A protein surface that mixes exposed strand backbone, nonpolar side chains and charged loops poses a compound problem: a partner must replace the hydrogen bonds of the water it displaces, fit the nonpolar relief and accommodate the charges. The site considered here, on the YcgL domain-containing protein SO_2575 of Shewanella oneidensis, was of this kind.

Target sequence: MLCAVYKSSRKADTYLFVNKRDCFDDVPQALLDMFGVPQLVMVFPIVKRESLGIADINKVRAALEEKGFYLQIPPPQVNLLAEHRENLGIKD

Starting minibinder, 69 residues: MIIRIYVRIRNERAFNRAVFLFFRLERILKRLFPGKKVRAQAEEEEGEEADILVMEFRIFDPGEEEENN

A model of the two together, with the target as the first chain:
């Protein structure tokens, strides 16, 4: 199963994941209107991956299987240390 | 200007490092070319010995289309 990641042109730090490049059939039109013109960021085989730094890959996989898309919206900017990602262990 | 970088993905560590590098380079290029727009895209392709993450960075002037009008 492939995962295509798109960045919103209208909403900051907002990403849309779909299971097929250029296929938004399962995405509600109202969401697409809010999201704006999707800008392709990345395409990768999600089944081979156990982590992804921009999103919880388990949630993405589950949503893709259940409804065919996953919308990643940034949390409110209150995480003072920004350590909710725990990305420090990835830089190596 | 177009910059293409190919990263061999032999394991999960390599993939996560490549993704980190991809986003880091986007920020660096935006800092190095503050008057320009930077478009970054990546795609993982199958290679003979390992998968390849192909990163592409396009740097262009504001007010122009991605390549030209």
């Amino acid at each position: 199963m492939l995962c295509a990641v798109y960045k919103s042109s209208r909403k900051a730090d907002t990403y849309l994941f779909v299971n097929k490049r250029d296929c938004f059939d399962d995405v509600p039109q109202a969401l697409l209107d809010m999201f704006g013109v999707p800008q392709l960021v990345m395409v990768f085989p999600i089944v081979k991956r156990e982590s992804l730094g921009i999103a919880d890959i388990n949630k993405v996989r589950a949503a893709l299987e259940e409804k065919g898309f996953y919308l990643q919206i940034p949390p409110p900017q209150v995480n003072l240390l920004a350590e909710h990602r725990e990305n420090l262990g990835i830089k190596d | 200007m177009i910059i293409r970088i190919y990263v061999r993905i032999r394991n999960e560590r390599a993939f996560n490092r490549a993704v980190f590098l991809f986003f880091r380079l986007e920020r660096i290029l935006k800092r190095l070319f503050p008057g320009k727009k930077v478009r970054a895209q990546a795609e993982e392709e199958e290679g003979e010995e390992a998968d390849i993450l192909v990163m592409e960075f396009r740097i262009f002037d504001p007010g122009e289309e991605e390549e030209n009008n």

In the starting model, the binder's second strand paired with target V41 and V43, while its first helix lay across that target strand and the following loop. A script chose the substitutions, making each mutant from the running best. All structures and binding effects were computed and would need to be confirmed by experiment.

## N16Q/E44Y

Binder N16, on the helix, hydrogen-bonded to target S51. Binder E44, on the second strand, paired with the backbone of target V43, touched F44 and P45, and formed a salt bridge with R49. Once N16Q/E44Y was made, the predicted interaction was strengthened, and this mutant became the running best.

Q16 rested against target S51, while Y44 kept the backbone pairing and nonpolar contacts. The salt bridge disappeared, as did those from binder D51 to target K48 and R49. An aromatic ring may have suited the phenylalanine and proline surface better than a carboxylate, but neither substitution was tested alone.

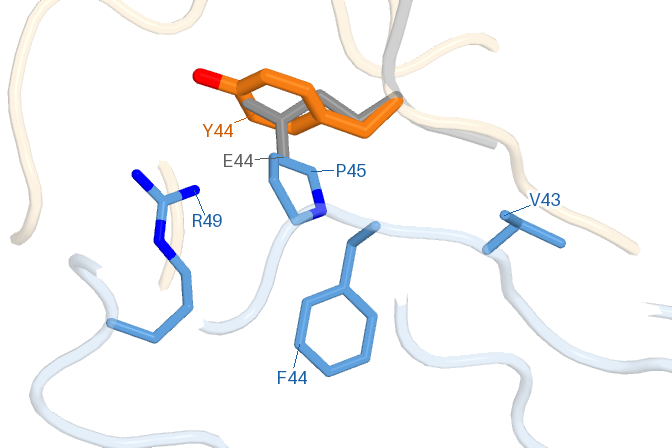
E44Y, with the old side chain in gray, the new one in orange, and target V43, F44, P45 and R49 in blue. In every panel, a dashed line is a polar contact in that particular model; only those that persist from model to model count as bonds in the text.

## F20M/L29F

Binder helix residues F20 and L29 had no lasting contact with the target. For predicted binding, F20M/L29F was inconsequential and was not kept. Neither new side chain reached the target, and contacts gained elsewhere, including binder N69 with target R10 and V37, apparently added little.

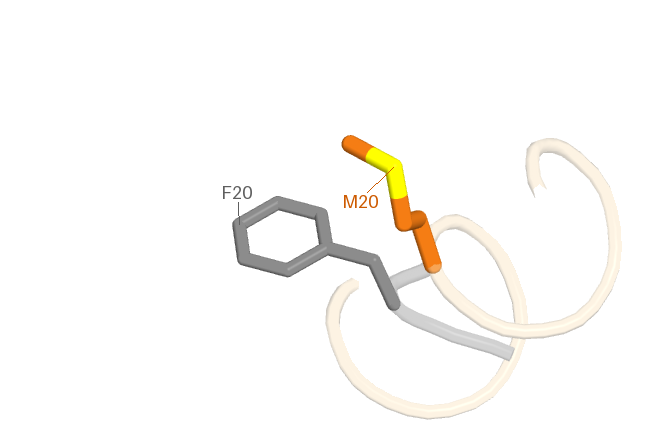
F20M, with no target residue near enough to draw.

## F23W/E43F

Binder F23, on the helix, lay against target V41 and I54, while strand residue E43 grazed target R21 and V43. For the binder carrying F23W/E43F, the modelled association was on par with the running best, which stood. W23 additionally reached target Y15, and F43 met L40 and V43. Binder V19 lost touch with target L52, however, so the larger rings may merely have traded one contact for another.

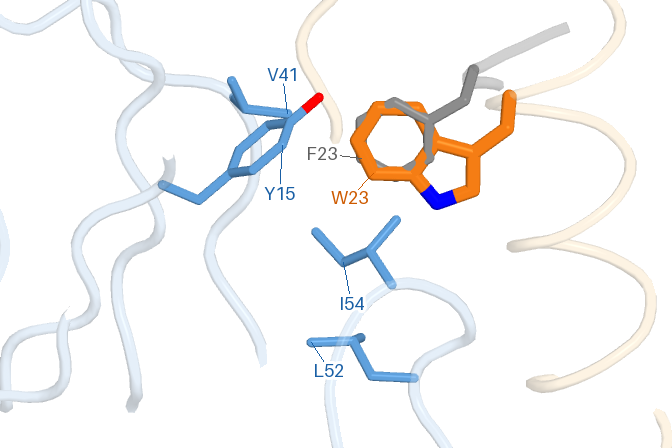
F23W beside target Y15, V41, L52 and I54.

## I5V/R8I/I52V/L53F

Here I5V/R8I/I52V/L53F was examined, altering residues of the binder's first and third strands that had no steady target partner. Computed binding was unaffected, and the mutant was set aside. Of the new residues only F53 reached the target, at M42. That methionine also gained contact with binder F23 but lost it with A42, suggesting a redistribution of packing.

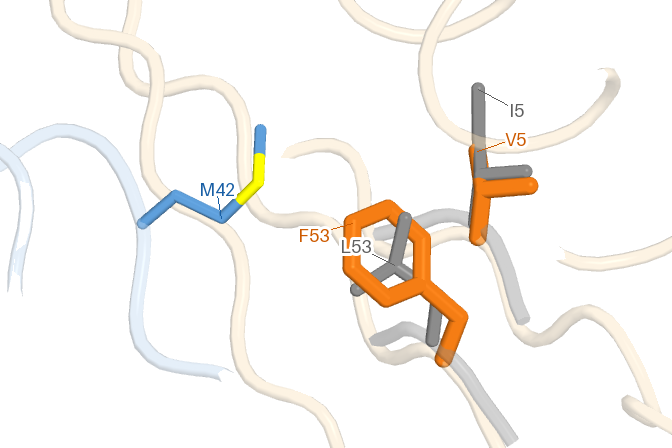
L53F and I5V, shown with target M42.

## F20M/F22H

On the binder helix, F22 covered target V41 and M42, whereas F20 was unengaged. The predicted outcome for F20M/F22H, compared with the running best, was a wash, and the pair was not adopted. H22 retained contact with target M42, and M20 met the target's tail from N87 to I90. Position 22 seemed to tolerate a smaller, more polar ring.

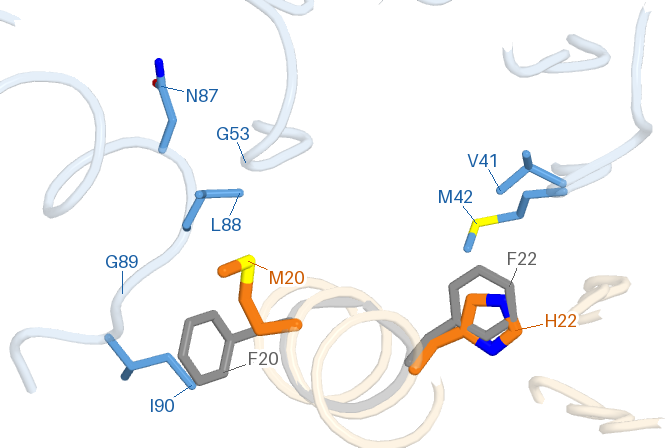
F20M and F22H with target V41, M42, G53 and N87 to I90.

## L29F

Binder L29, a helix residue without a target partner, was next changed alone. Once L29F was made, the predicted interaction was preserved as in the running best, and leucine stayed. F29 also remained outside the interface, and a new contact between binder N68 and target L40 brought no evident benefit.

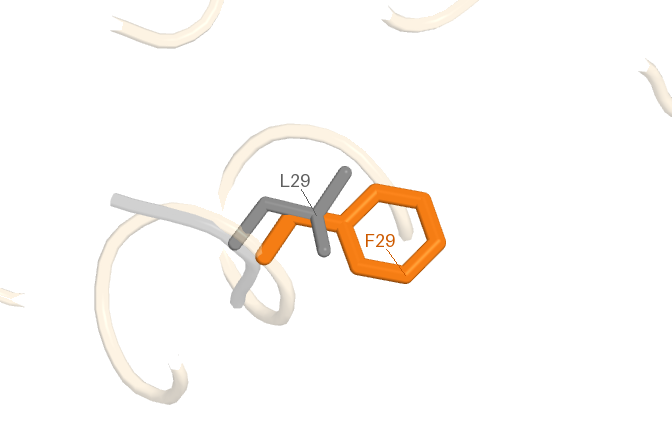
L29F, with no target residue within drawing range.

## L53F/F57Y

Neither L53 nor F57, on the binder's third strand, consistently touched the target. For modelled binding, L53F/F57Y made no appreciable difference and was dropped. F53 again met target M42, while Y57 found no partner. Binder F20 gained contacts with the target's tail, but binder A42 parted from target M42 and binder E12 stopped leaning on target E50, so gains and losses may have cancelled.

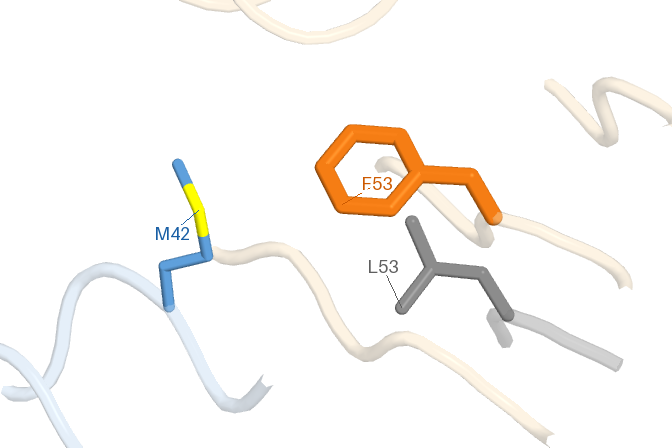
L53F beside target M42.

## F20M/F22H/K36R/M55L

Of these binder residues only F22 touched the target, at V41 and M42; F20 on the helix, K36 in a loop and M55 on the third strand did not. For the binder carrying F20M/F22H/K36R/M55L, the predicted association was slightly favored, making it the new running best.

H22 only brushed target V41 and M42, and the other new residues stayed clear. Since F20M/F22H had been neutral, K36R or M55L probably contributed, but the contacts did not explain how.

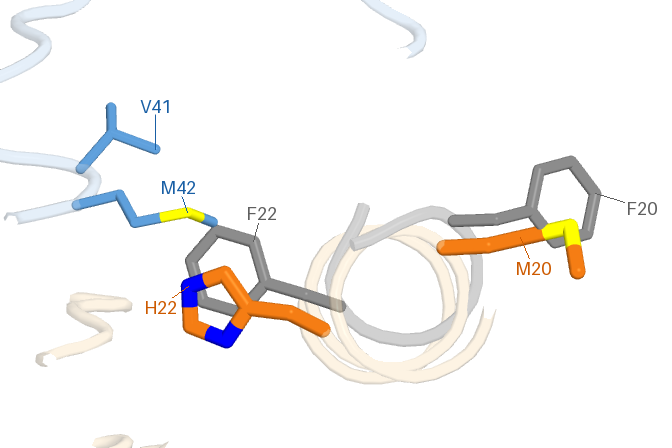
F22H and F20M, shown with target V41 and M42.

## F15E/V19M

Binder F15 sat against target F44, R49 and L52, and V19, a helical turn away, against M42 and L52. When F15E/V19M was examined, predicted binding was greatly diminished, and the mutant was rejected. The binder could no longer be placed reliably on the target. A carboxylate is costly to bury and a methionine may have crowded the site, so either substitution could have contributed.

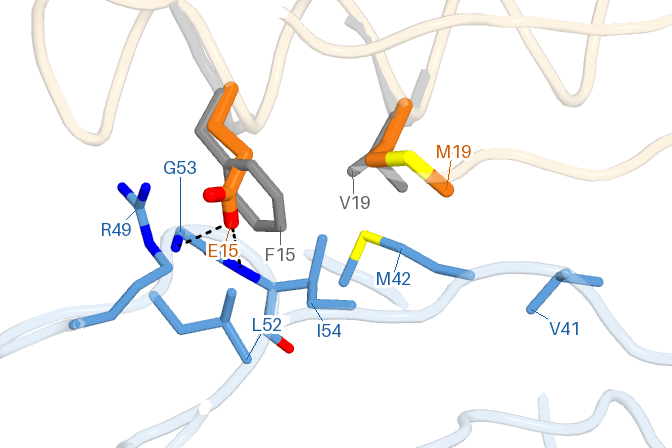
F15E and V19M, with the old binder overlaid on the new pose, near target V41, M42, R49, L52, G53 and I54.

## N11S/H22F

Binder loop residue N11 had no regular partner, and H22 only skimmed target V41 and M42. Against the running best, the computed outcome for N11S/H22F was a draw, and neither substitution was kept. The restored phenylalanine made fuller contact with both target residues, while binder Q16 exchanged its hydrogen bond to target S51 for simple packing. Again, either ring appeared acceptable at position 22.

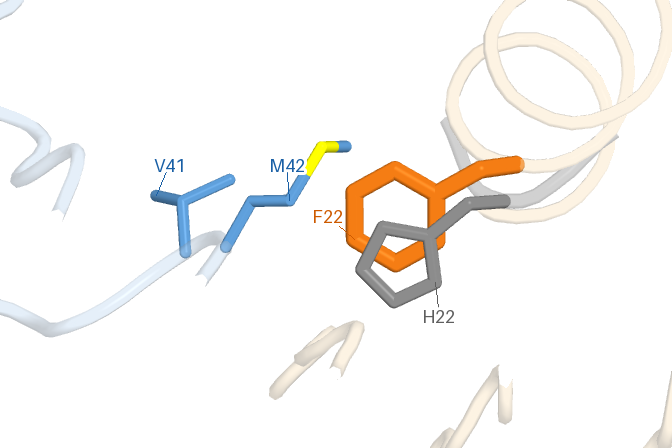
H22F beside target V41 and M42.

## L53F

Binder L53, on the third strand, still fell short of the target. Once L53F was made alone, the predicted interaction was strengthened, and the substitution was carried forward.

Binder F53 and F23 both now touched target M42, plausibly enclosing its flexible, polarizable thioether with aromatic rings. Unlike the earlier, neutral mutants containing L53F, this one did not cost binder A42 its contact with M42. The difference might have reflected their accompanying substitutions or the newer background, which included the nearby M55L.

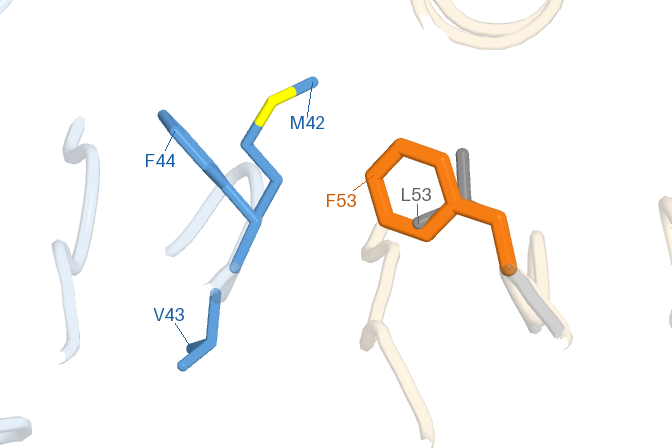
L53F with target M42, V43 and F44.

## N11S/F53L

Binder N11 lay outside the interface, whereas F53 rested on target M42. For predicted binding, N11S/F53L was harmful and was discarded. Target M42 lost its contacts with binder positions 53 and 23, and a salt bridge between binder E43 and target R21 opened. Because S11 touched nothing on the target and had appeared in a neutral mutant, removal of the ring was the likelier cause.

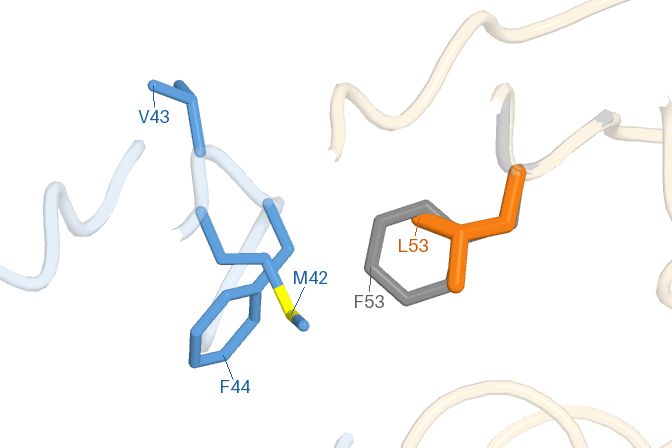
F53L with target M42, V43 and F44.

## A42V

Binder A42, on the second strand, formed backbone hydrogen bonds with target V41 and V43 and nestled against M42. For the binder carrying A42V, the modelled association was strongly disfavored relative to the running best, so alanine stayed. No dependable bound arrangement emerged. Valine ordinarily suits a strand, which suggested a steric cause: its branched side chain probably could not fit where the two backbones had to meet.

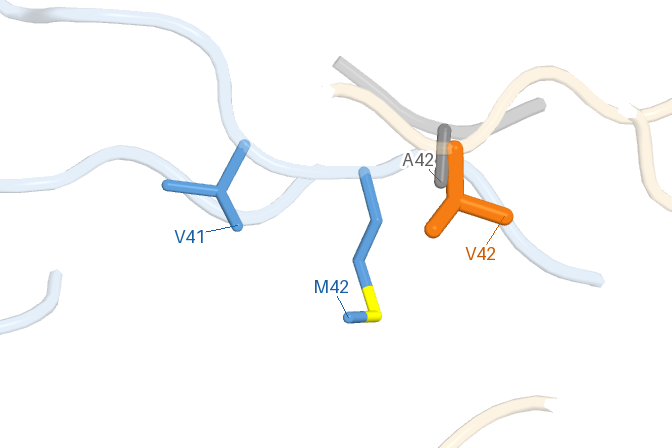
A42V beside target V41 and M42.

## Q16N/F53L

Binder Q16 hydrogen-bonded to target S51, and F53 adjoined target M42. Here Q16N/F53L was examined; computed binding was diminished, and the running best stood. N16 kept the hydrogen bond, but binder positions 53 and 23 again withdrew from target M42, as did binder Q41 from target L40 and binder E43 from target R21. The resemblance to N11S/F53L implicated the missing ring more than the shorter amide.

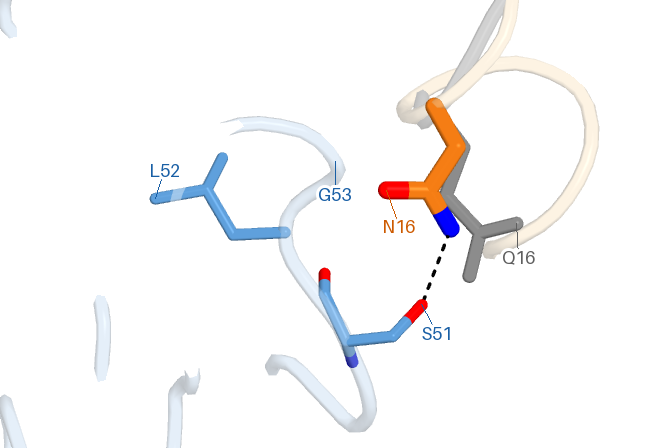
Q16N beside target S51, L52 and G53.

## E12D/Q16T/M20N/H22Q

Along the binder helix, E12 lay against target R49 and E50 and formed a salt bridge with the arginine. Q16 hydrogen-bonded to target S51 and H22 to the backbone of target V41, while M20 was free. The predicted outcome for E12D/Q16T/M20N/H22Q, relative to the running best, was a large loss, and none was retained.

D12 kept the salt bridge but brought its charge close to target E50. T16 and Q22 made only glancing contacts, and N20 met target E86. Binder F15, V19 and F23 lost contact with target L52, M42 and V41, respectively. Charge repulsion and a loosened helix were both plausible causes, though no single substitution could be blamed.

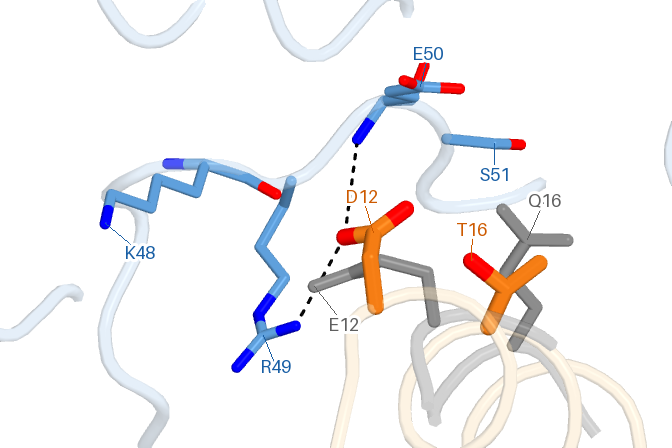
E12D and Q16T with target K48, R49, E50 and S51.

## V19I/N68Y

Binder V19 fitted against target M42 and L52, while N68, near the binder's end, had no stable partner. Once V19I/N68Y was made, the predicted interaction was undermined, and the mutant was set aside. Y68 stayed off the target. I19 kept target M42, but both it and binder F15 lost L52, suggesting that an extra methyl group disturbed the seating of the helix against the target loop.

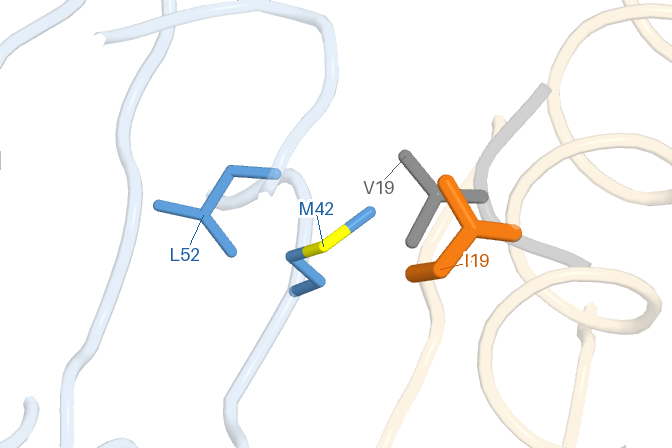
V19I beside target M42 and L52.

## A14D/E45K

Neither A14, on the binder helix, nor E45, on its second strand, made a persistent target contact. For predicted binding, A14D/E45K was slightly beneficial, and it became the running best. Neither new residue engaged the target, and binder E43 lost its salt bridge to target R21. The contacts left this small gain unexplained.

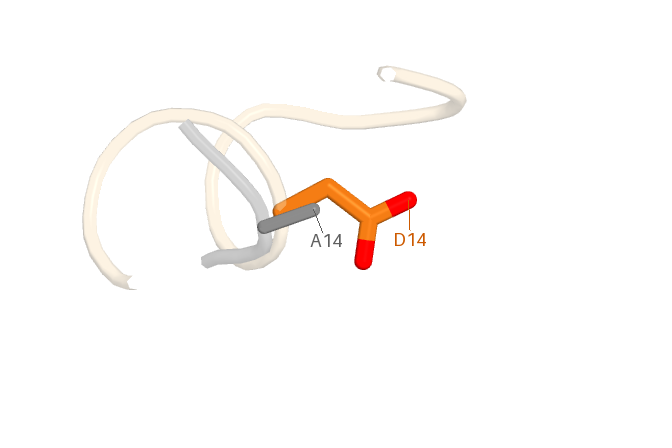
A14D, with no target residue close enough to show.

## L29F

Binder helix residue L29 remained apart from the target in the updated design. For the binder carrying L29F, the computed association was level with the running best, which was left unchanged. The ring made no target contact, consistent with the earlier neutral results at this position.

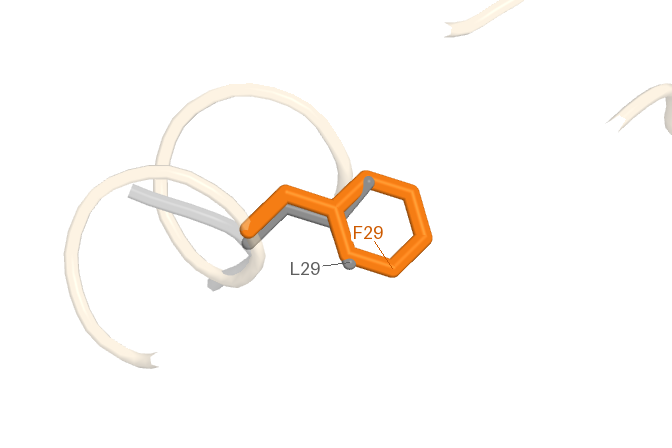
L29F, with no target residue near enough to appear.

## F15D

Binder F15 was seated against target F44, R49 and L52. When F15D was examined, predicted binding was diminished, and phenylalanine was retained. The binder shifted, and D15 formed a salt bridge with target R49, while binder E12 lost its own bridge to R49 and its hydrogen bond to the backbone of target E50. The new ion pair apparently displaced an existing one without repaying the lost aromatic packing.

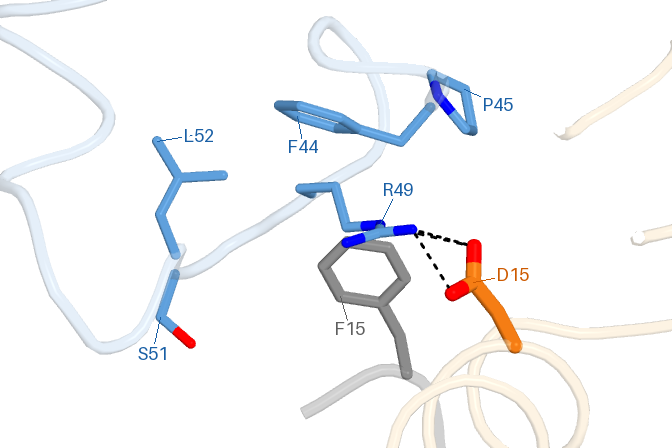
F15D with target F44, P45, R49, S51 and L52.

## The resulting design and the site's preferences

The best design overall was the A14D/E45K mutant, which differed from the start by A14D/N16Q/F20M/F22H/K36R/E44Y/E45K/L53F/M55L. Its predicted binding was far better than that of the starting design, although its interface was modelled with only moderate confidence.

Final sequence: MIIRIYVRIRNERDFQRAVMLHFRLERILKRLFPGRKVRAQAEYKEGEEADIFVLEFRIFDPGEEEENN

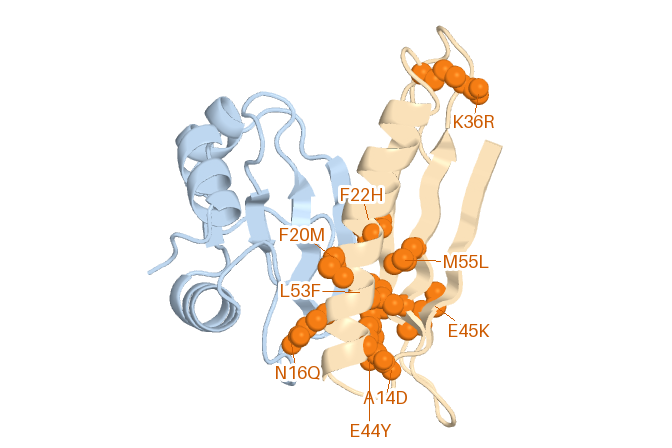
The whole final complex, with the target in pale blue, the binder in pale orange and side chains that differ from the start as orange spheres.

The predictions favored a binder that paired a strand with target V41 and V43 and covered the adjoining nonpolar surface with a helix. On the binder strand, Q41 lay against target L40, and the small A42 appeared to allow the backbones to meet. Binder Y44 continued the pairing and set a ring against target F44 and P45, though its benefit was seen only together with N16Q.

On the binder helix, the favored arrangement comprised an aromatic F15 against target F44, R49 and L52, a compact V19 against M42 and L52, and an aromatic F23 against Y15, V41, M42 and I54. Binder E12 supplied a carboxylate for target R49. Phenylalanine was preferred to leucine at binder position 53 in the later background, probably by helping to enclose target M42, although its own contact was not a steady feature of the final model.

The predictions argued against acidic residues at binder position 15 and added bulk at 42. Less directly, since other substitutions came with them, they disfavored larger side chains at 19 and a shorter acid at 12. Binder position 22 accepted phenylalanine or histidine, and enlarging L29 achieved nothing. Overall, predicted binding appeared to depend more on close strand pairing and well-fitted nonpolar side chains than on additional salt bridges.